# Side-chain swaps in a minibinder against a DUF4097 protein

A site that mixes exposed hydrophobic groups with charged ones poses a double problem: a binder must cover the former without stripping the latter of water and leaving them unpaired. The DUF4097 domain-containing protein from Streptosporangiaceae presented such a surface to a 66-residue minibinder built from an N-terminal loop and two helices. All structures and changes in binding were computed, not measured.

Target sequence: MATLSGMSLLSWLARQSETQQQTHRRPVSRIELDLGIGEVRLVAGQAGQVGVERRMTWSGPKPVLEERWSGETFRVEATCDQDSLIAACWVGYRLTVPPGVTVDARTSEGDITLRDLTGVLRLATATGTITGTGLRTADVGAGTRMGDIVLRFVRAPGSLRTNSEAGDIDLEVPESDGYALDIRGGVGEQNIGVRATADAANIISVRNTAGGVRVAYLGS

Starting binder: RRRFRPGNLTVADAVRVNLRSFLNFTLDMLPRALDPGRMSDDEVEARIAKHEAEVRYFLLFMARRQ

Backbone model:
């Protein structure tokens, strides 16, 4: 049985939480998120502003949040500075983002969830699932090491690149004149139910080491 | 120091993450065991499903590192 110095079961049951909300009314063209332990949720919102909801849970040291503006870029870094295996520390960011904003969102442990976004997306987690729905994004890169990638597009992406070392990749895209497919999987089933057309303008690239791959038309 | 990036997940990091996931799942379910009305059956099933998925990801990750 592992001994957890400095923490008791009662401490875990009485862990603290905090939620903060803020709206930044200013031009924004790029959002960068870099979280240690926690989730990212991004939803479409109004032009000219970024809505921010910060949620924290902790039983040891409080998470450290650093937020800054550099021109039209809003950058968030959030860290949990803990050595304990059992101590709670978790940070969640929910952002309401303008149409067309470029998003670079990364977490080490946690999920990334997107809804109705339209800008360029670069998404990464080490352990967690990346889920997106209602996407009208032309250029998307999404990667995880341990976890699934589930993306549903209502408008055909121009470039969609996904990778997972251990997990499933499940993509739904609208019917189009065809997709240029570059799908390289390892151990697992591949279920490709979309029309492949060499030299198509719409490119789907999948790299999967262990797990299944599904690429299908929306609604299938 | 213990922060890792998606591109640099070591076996030791994966083991630590899986152990943390198991301990956190166990402790999060404790309120239900002490007070069954604290959490609905649907919430319990969702937490179990999530934990099962995390174990599956870990086992697949370990299998690929032969």
């Amino acid at each position: 049985m592992a001994t957890l110095s400095g923490m008791s079961l009662l401490s875990w049951l009485a862990r603290q939480s905090e939620t903060q909300q803020q709206t930044h009314r200013r031009p924004v063209s790029r959002i960068e998120l870099d979280l240690g332990i926690g989730e990212v949720r991004l939803v479409a919102g109004q032009a000219g502003q970024v809505g921010v909801e910060r949620r924290m849970t902790w039983s040891g040291p409080k998470p450290v949040l650093e937020e800054r503006w550099s021109g039209e870029t809003f950058r968030v870094e959030a860290t949990c500075d803990q050595d304990s295996l059992i101590a709670a520390c978790w940070v969640g960011y929910r952002l309401t983002v303008p149409p067309g904003v470029t998003v670079d969102a990364r977490t080490s442990e946690g999920d990334i969830t997107l809804r109705d976004l339209t800008g360029v997306l670069r998404l990464a987690t080490a352990t967690g699932t990346i889920t997106g729905t209602g996407l009208r994004t032309a250029d998307v890169g999404a990667g995880t090491r341990m976890g699934d990638i589930v993306l549903r597009f209502v408008r055909a992406p121009g470039s969609l690149r996904t990778n997972s070392e251990a997990g499933d990749i499940d993509l739904e895209v609208p019917e189009s004149d065809g997709y240029a497919l570059d799908i390289r999987g390892g151990v697992g089933e591949q279920n490709i139910g979309v029309r492949a057309t060499a030299d198509a303008a719409n490119i789907i690239s999948v790299r999967n080491t262990a797990g299944g791959v599904r690429v299908a038309y929306l609604g299938s | 120091r213990r922060r890792f990036r998606p591109g640099n997940l070591t076996v030791a990091d994966a083991v630590r993450v899986n152990l943390r996931s198991f301990l956190n799942f166990t402790l999060d379910m404790l309120p239900r065991a002490l007070d069954p009305g604290r959490m609905s059956d649907d919430e319990v099933e969702a937490r179990i499903a999530k934990h099962e998925a995390e174990v599956r990801y870990f086992l697949l990750f370990m299998a690929r590192r032969q």

Each mutant was compared with the parent sequence, meaning the best design up to that point.

## p.Leu19Lys

Leu19, in the binder's first helix, rested against target Leu85. The model suggested that lysine left affinity far lower, and no reliable bound arrangement emerged. A charge was probably a poor partner for the hydrophobic leucine.

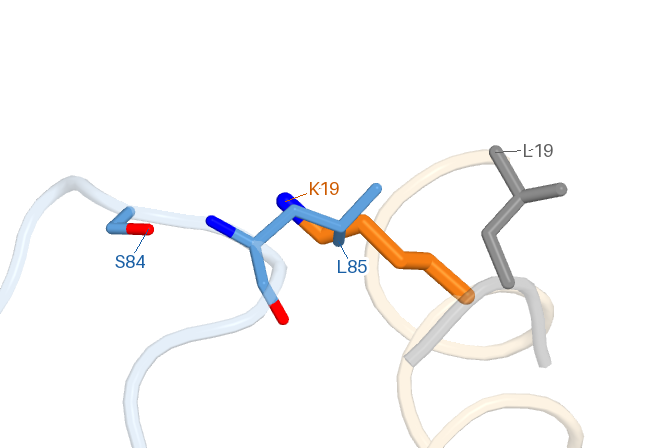
The p.Leu19Lys mutant overlaid on the parent pose near target Ser84 and Leu85, with the old side chain gray, the new orange and target residues blue. Only one of the repeated predictions is pictured each time, with dashes for its possible hydrogen bonds; the description keeps to bonds found in a majority of the models.

## p.Asn24His

Asn24, also in the first helix, only grazed target Trp12. The histidine variant was predicted to bind far better and became the parent sequence. His24 lay against target Trp12 and Ile86 and hydrogen-bonded to the backbone of Leu85, Ile86 and Ala87. Imidazole likely suited this spot by combining a flat packing face with polar nitrogens.

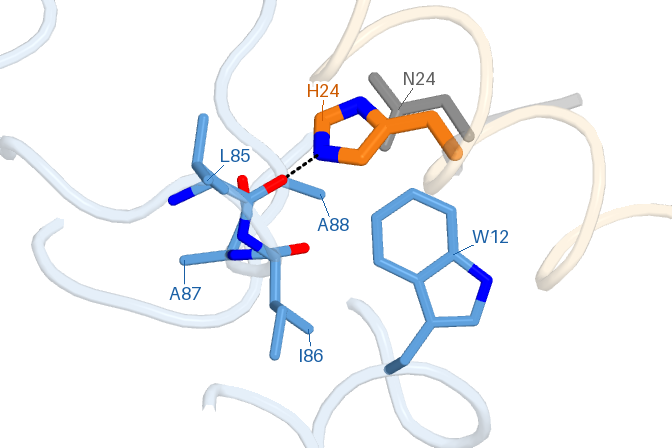
The p.Asn24His swap beside target Trp12 and Leu85 to Ala88.

## p.Arg1Lys and p.Phe61Met

The binder's terminal Arg1 touched target Ile37 and the Gln82 backbone, while second-helix Phe61 covered target Arg145, Met146 and Glu165. With both swaps, affinity was expected to fall sharply, and neither was kept. Lys1 merely brushed target Asp83, whereas Met61 retained the ring's partners. Lost terminal contacts or poorer packing could each have been responsible.

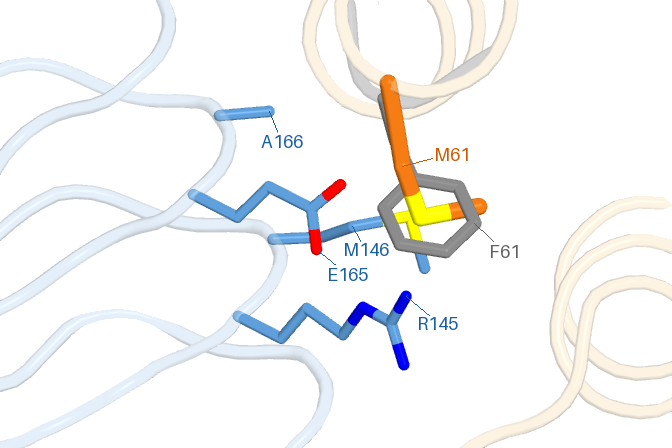
The p.Phe61Met swap among target Arg145, Met146, Glu165 and Ala166.

## p.Arg20Ala

First-helix Arg20 lay along target Leu85 and formed a salt bridge with Glu109. Alanine left modelled affinity much lower, with no dependable placement of the binder. Truncation presumably removed both the charge pairing and the packing supplied by arginine's long stem.

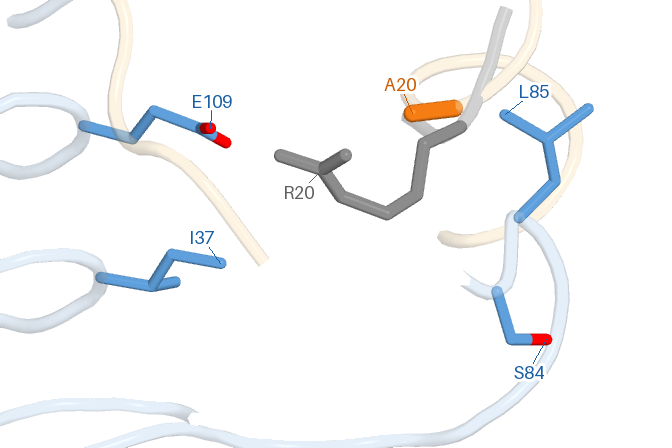
The p.Arg20Ala mutant overlaid on the parent pose near target Leu85 and Glu109.

## p.Leu9Trp and p.Arg16Val

Leu9, in the binder's loop, met target Arg145 through packing and a backbone hydrogen bond; first-helix Arg16 paired with target Asp83 and touched Leu85. This mutant was dropped for weaker predicted binding. Trp9 spread onto target Ala126, Thr127 and Met146, but Val16 lost Asp83 and scarcely reached Leu85. That loss may have outweighed the added packing, although the swaps were not separated.

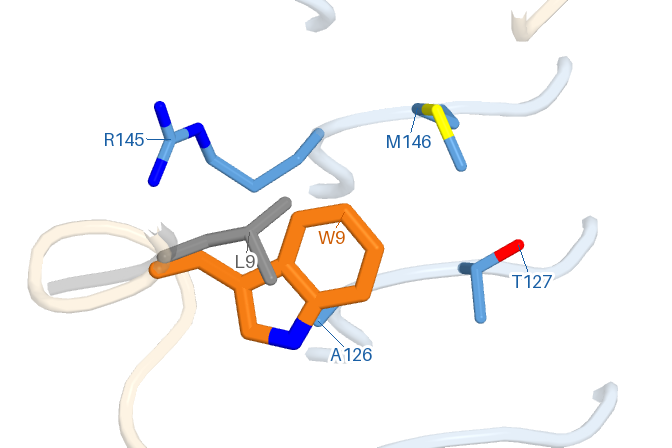
The p.Leu9Trp swap with target Ala126, Thr127, Arg145 and Met146.

## p.Phe58Trp

Second-helix Phe58 leaned on target Met146. With tryptophan there, affinity was expected to drop steeply. Trp58 still touched Met146, while distant binder Arg3 lost some contacts. The larger ring may have fitted poorly, but the contacts did not explain so large a penalty.

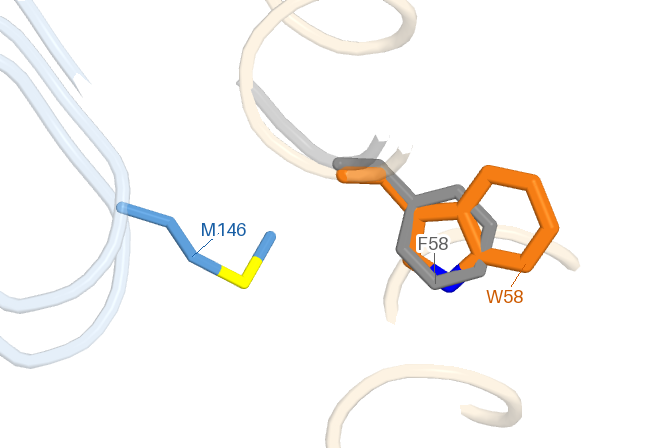
The p.Phe58Trp swap against target Met146.

## p.Tyr57Gln

Binder Tyr57 lay across target Met146 to Asp148 and Gly167, hydrogen-bonding to Asp148. The model suggested that glutamine left affinity about where it was, so the parent sequence stood. Gln57 kept most of this packing and hydrogen-bonded to target Thr129 and Asp148, implying that an aromatic ring was dispensable.

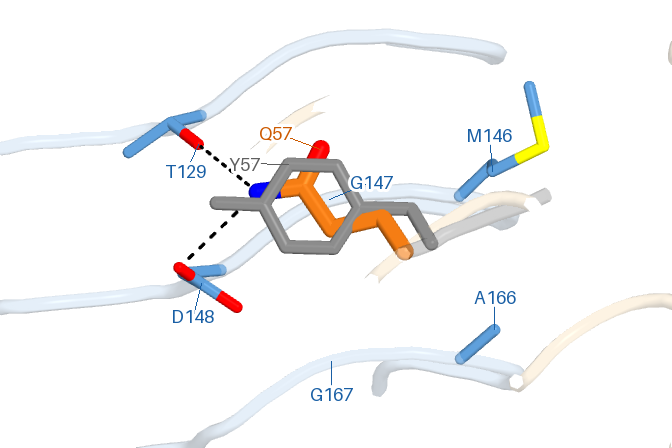
The p.Tyr57Gln swap near target Thr129, Met146, Gly147 and Asp148.

## p.Pro6Phe and p.His24Gln

Pro6, in the binder's loop, nestled among target Thr125, Ala126, Thr144 and Arg145, while binder His24 engaged target Trp12 and the Leu85 loop. The mutant was discarded, with far worse predicted binding and no trustworthy docked structure. Losing either proline's rigidity or histidine's ring could have been to blame.

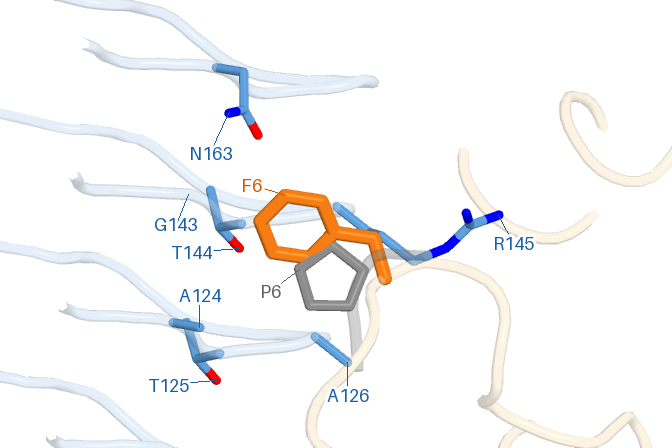
The p.Pro6Phe swap near target Thr125, Ala126, Thr144 and Arg145.

## p.Arg3His

Arg3, in the binder's loop, formed a salt bridge with target Asp34 and hydrogen bonds to Thr79 and the Asp34 and Ala78 backbone. With histidine, affinity was expected to hold roughly steady, and the swap was not adopted. His3 found no lasting partner, so arginine's polar network apparently contributed little net benefit.

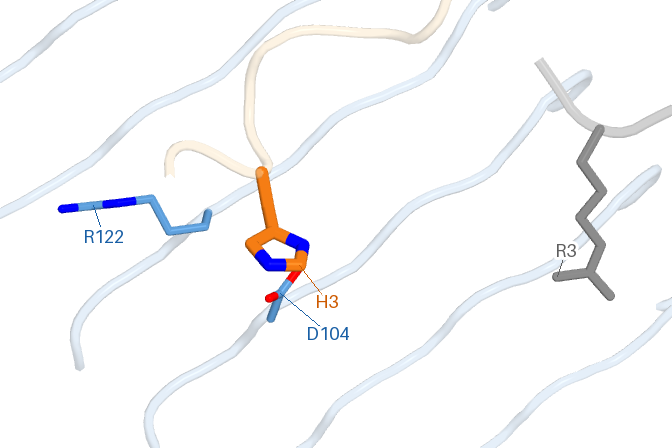
The p.Arg3His swap near target Asp104 and Arg122, with the old binder overlaid on the new pose.

## p.Arg5Lys

Binder Arg5, in the same loop, paired with target Asp34 and hydrogen-bonded to Ser108, but sat against the like-charged Arg106. Lysine left computed affinity essentially unchanged and was not retained. Lys5 only skimmed Ser108, while binder Arg2 took over the bonds to Asp34 and Ser108, suggesting that neighbouring arginines could compensate.

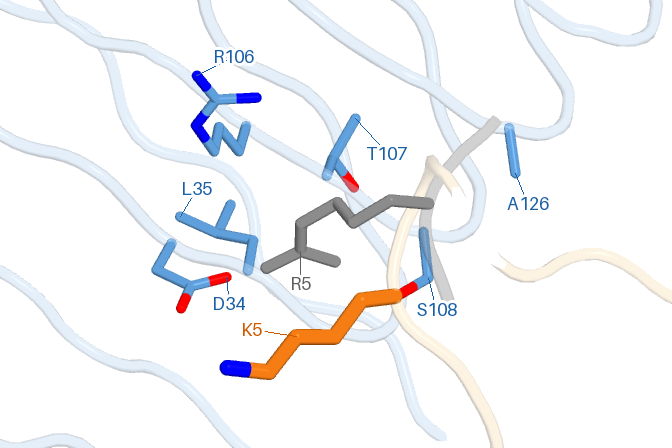
The p.Arg5Lys swap near target Asp34, Arg106 and Ser108.

## p.Leu9Lys

Binder Leu9, which contacted target Arg145, was here changed alone. The lysine variant was rejected, as predicted binding was much weaker and the complex could not be modelled with confidence. Placing a positive charge beside the target's arginine was a plausible cause.

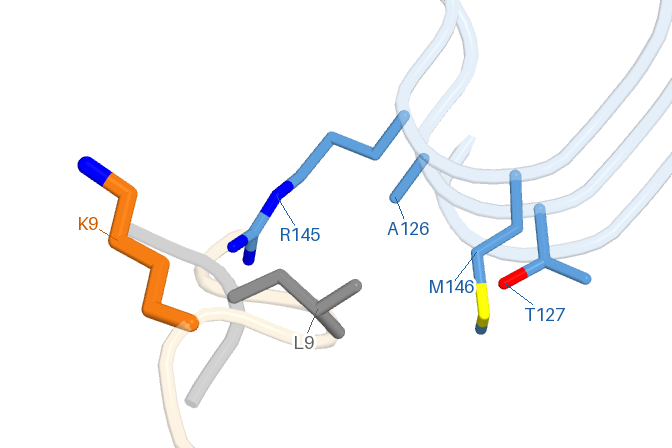
The p.Leu9Lys swap with target Ala126, Thr127, Arg145 and Met146.

## p.Pro31Glu and p.Tyr57His

First-helix Pro31 had no stable target contact, while binder Tyr57 covered target Met146 to Asp148 and Gly167. With both swaps, affinity was expected to rise, and the mutant became the parent sequence. Glu31 touched target Leu13 and formed a salt bridge with Arg15; His57 preserved the hydrogen bond to Asp148 and most of the packing. The new charge pair offered a possible explanation, but neither swap was tested alone.

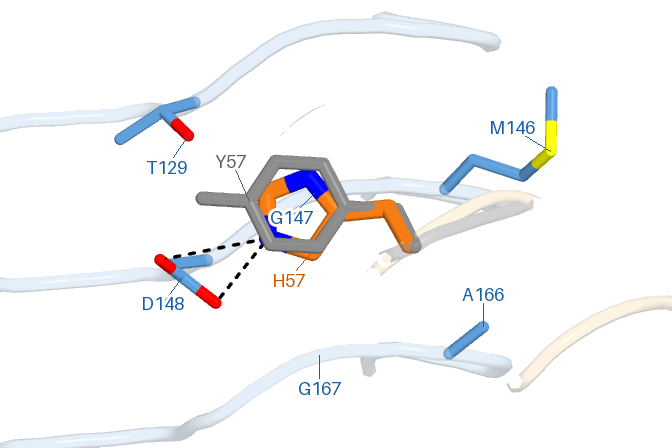
The p.Tyr57His swap near target Met146, Gly147 and Asp148.

## p.Arg64Leu

Arg64, ending the binder's second helix, touched target Thr209. The model suggested that leucine left affinity much as before, and arginine stayed. Leu64 contacted target Glu165, Thr209 and Ala210, so broader packing here seemed to add little.

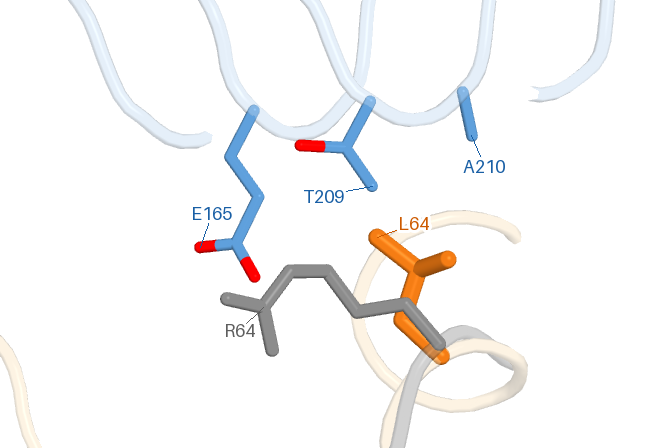
The p.Arg64Leu swap beside target Glu165, Thr209 and Ala210.

## p.Val17Arg and p.Phe61Val

First-helix Val17 sat against target Glu109 and Thr127, and binder Phe61 against target Met146, Glu165 and Ala166. This variant was predicted to bind worse and was set aside. Arg17 paired with Glu109 and hydrogen-bonded to target Ser108 and Thr127, but binder Phe4 lost its hold on Ser108 and Glu109, and Val61 reached only Met146. Loop displacement, reduced packing or both may have outweighed the new bonds.

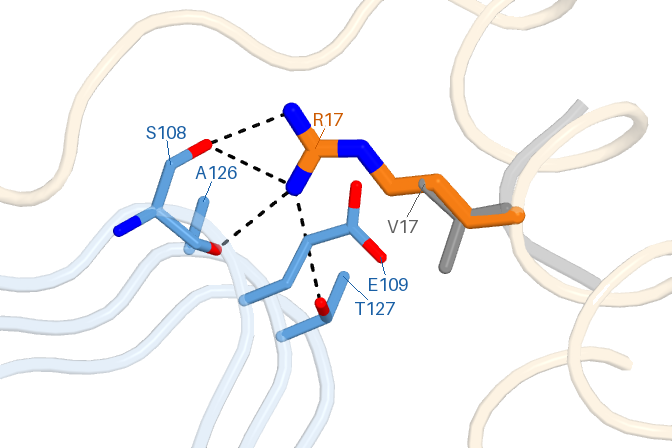
The p.Val17Arg swap among target Ser108, Glu109, Ala126 and Thr127.

## p.Phe4Tyr

Phe4, in the binder's loop, lay over target Ser108, Glu109 and Ala126, its backbone hydrogen-bonded to Ser108. With tyrosine, affinity was expected to stay about level, and the parent sequence remained. Tyr4 kept these contacts except Ala126, and its hydroxyl apparently found no useful partner.

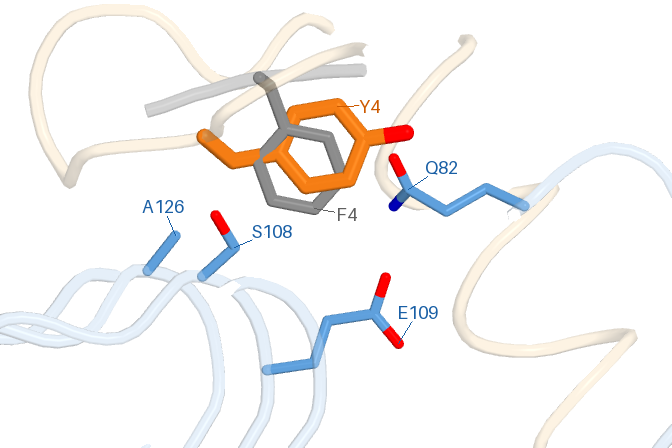
The p.Phe4Tyr swap near target Gln82, Ser108, Glu109 and Ala126.

## p.Phe4Ile

The same binder phenylalanine, resting on target Ser108, Glu109 and Ala126, was exchanged for isoleucine. The model suggested higher affinity, and the swap was kept. Ile4 retained only the backbone hydrogen bond to Ser108, while binder Arg3 gained contacts with target Asp34, Gly36 and Ala78. A β-branched residue may have favored a better loop shape, although the contacts alone did not explain the gain.

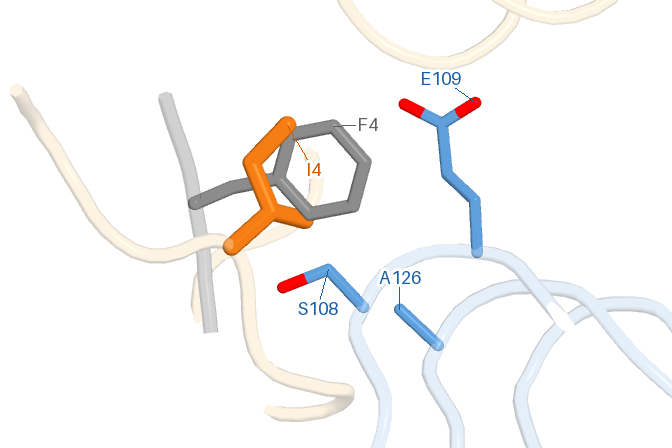
The p.Phe4Ile swap beside target Ser108, Glu109 and Ala126.

## The design with p.Phe4Ile, p.Asn24His, p.Pro31Glu and p.Tyr57His

The best design carried these four swaps, had a confidently modelled interface and was predicted to bind far better than the starting binder.

Final binder: RRRIRPGNLTVADAVRVNLRSFLHFTLDMLERALDPGRMSDDEVEARIAKHEAEVRHFLLFMARRQ

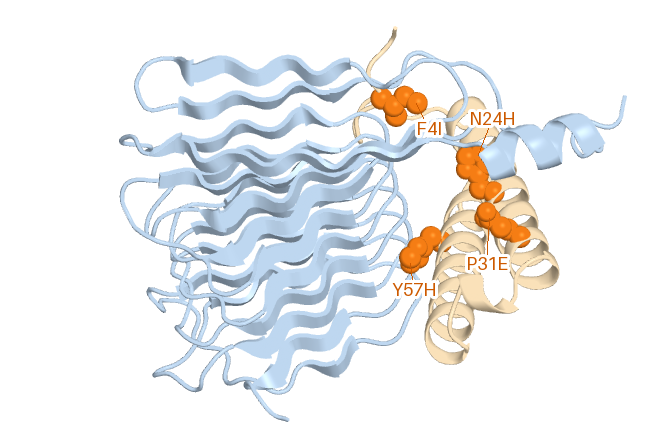
The whole final complex, with the target pale blue, the binder pale orange and side chains differing from the start as orange spheres.

The predictions favored a first helix fitted around target Trp12 and the Leu85 loop: a hydrophobic residue at binder position 19, arginine at 20 to pair with target Glu109, and histidine at 24 to pack while bonding to backbone. Glutamate at 31, facing target Arg15, was favored together with His57. Around target Met146, they preferred phenylalanine at binder position 58 and, on evidence from paired swaps only, at 61, while position 57 accepted different hydrogen-bond donors to target Asp148.

In the binder's loop, they favored isoleucine at 4, leucine at 9 and, less certainly, proline at 6, with backbone bonds to target Ser108 and Arg145. Binder positions 3, 5 and 64 tolerated the replacements tried. The clearest changes to avoid were lysine at 9 or 19, truncation at 20 and a larger ring at 58.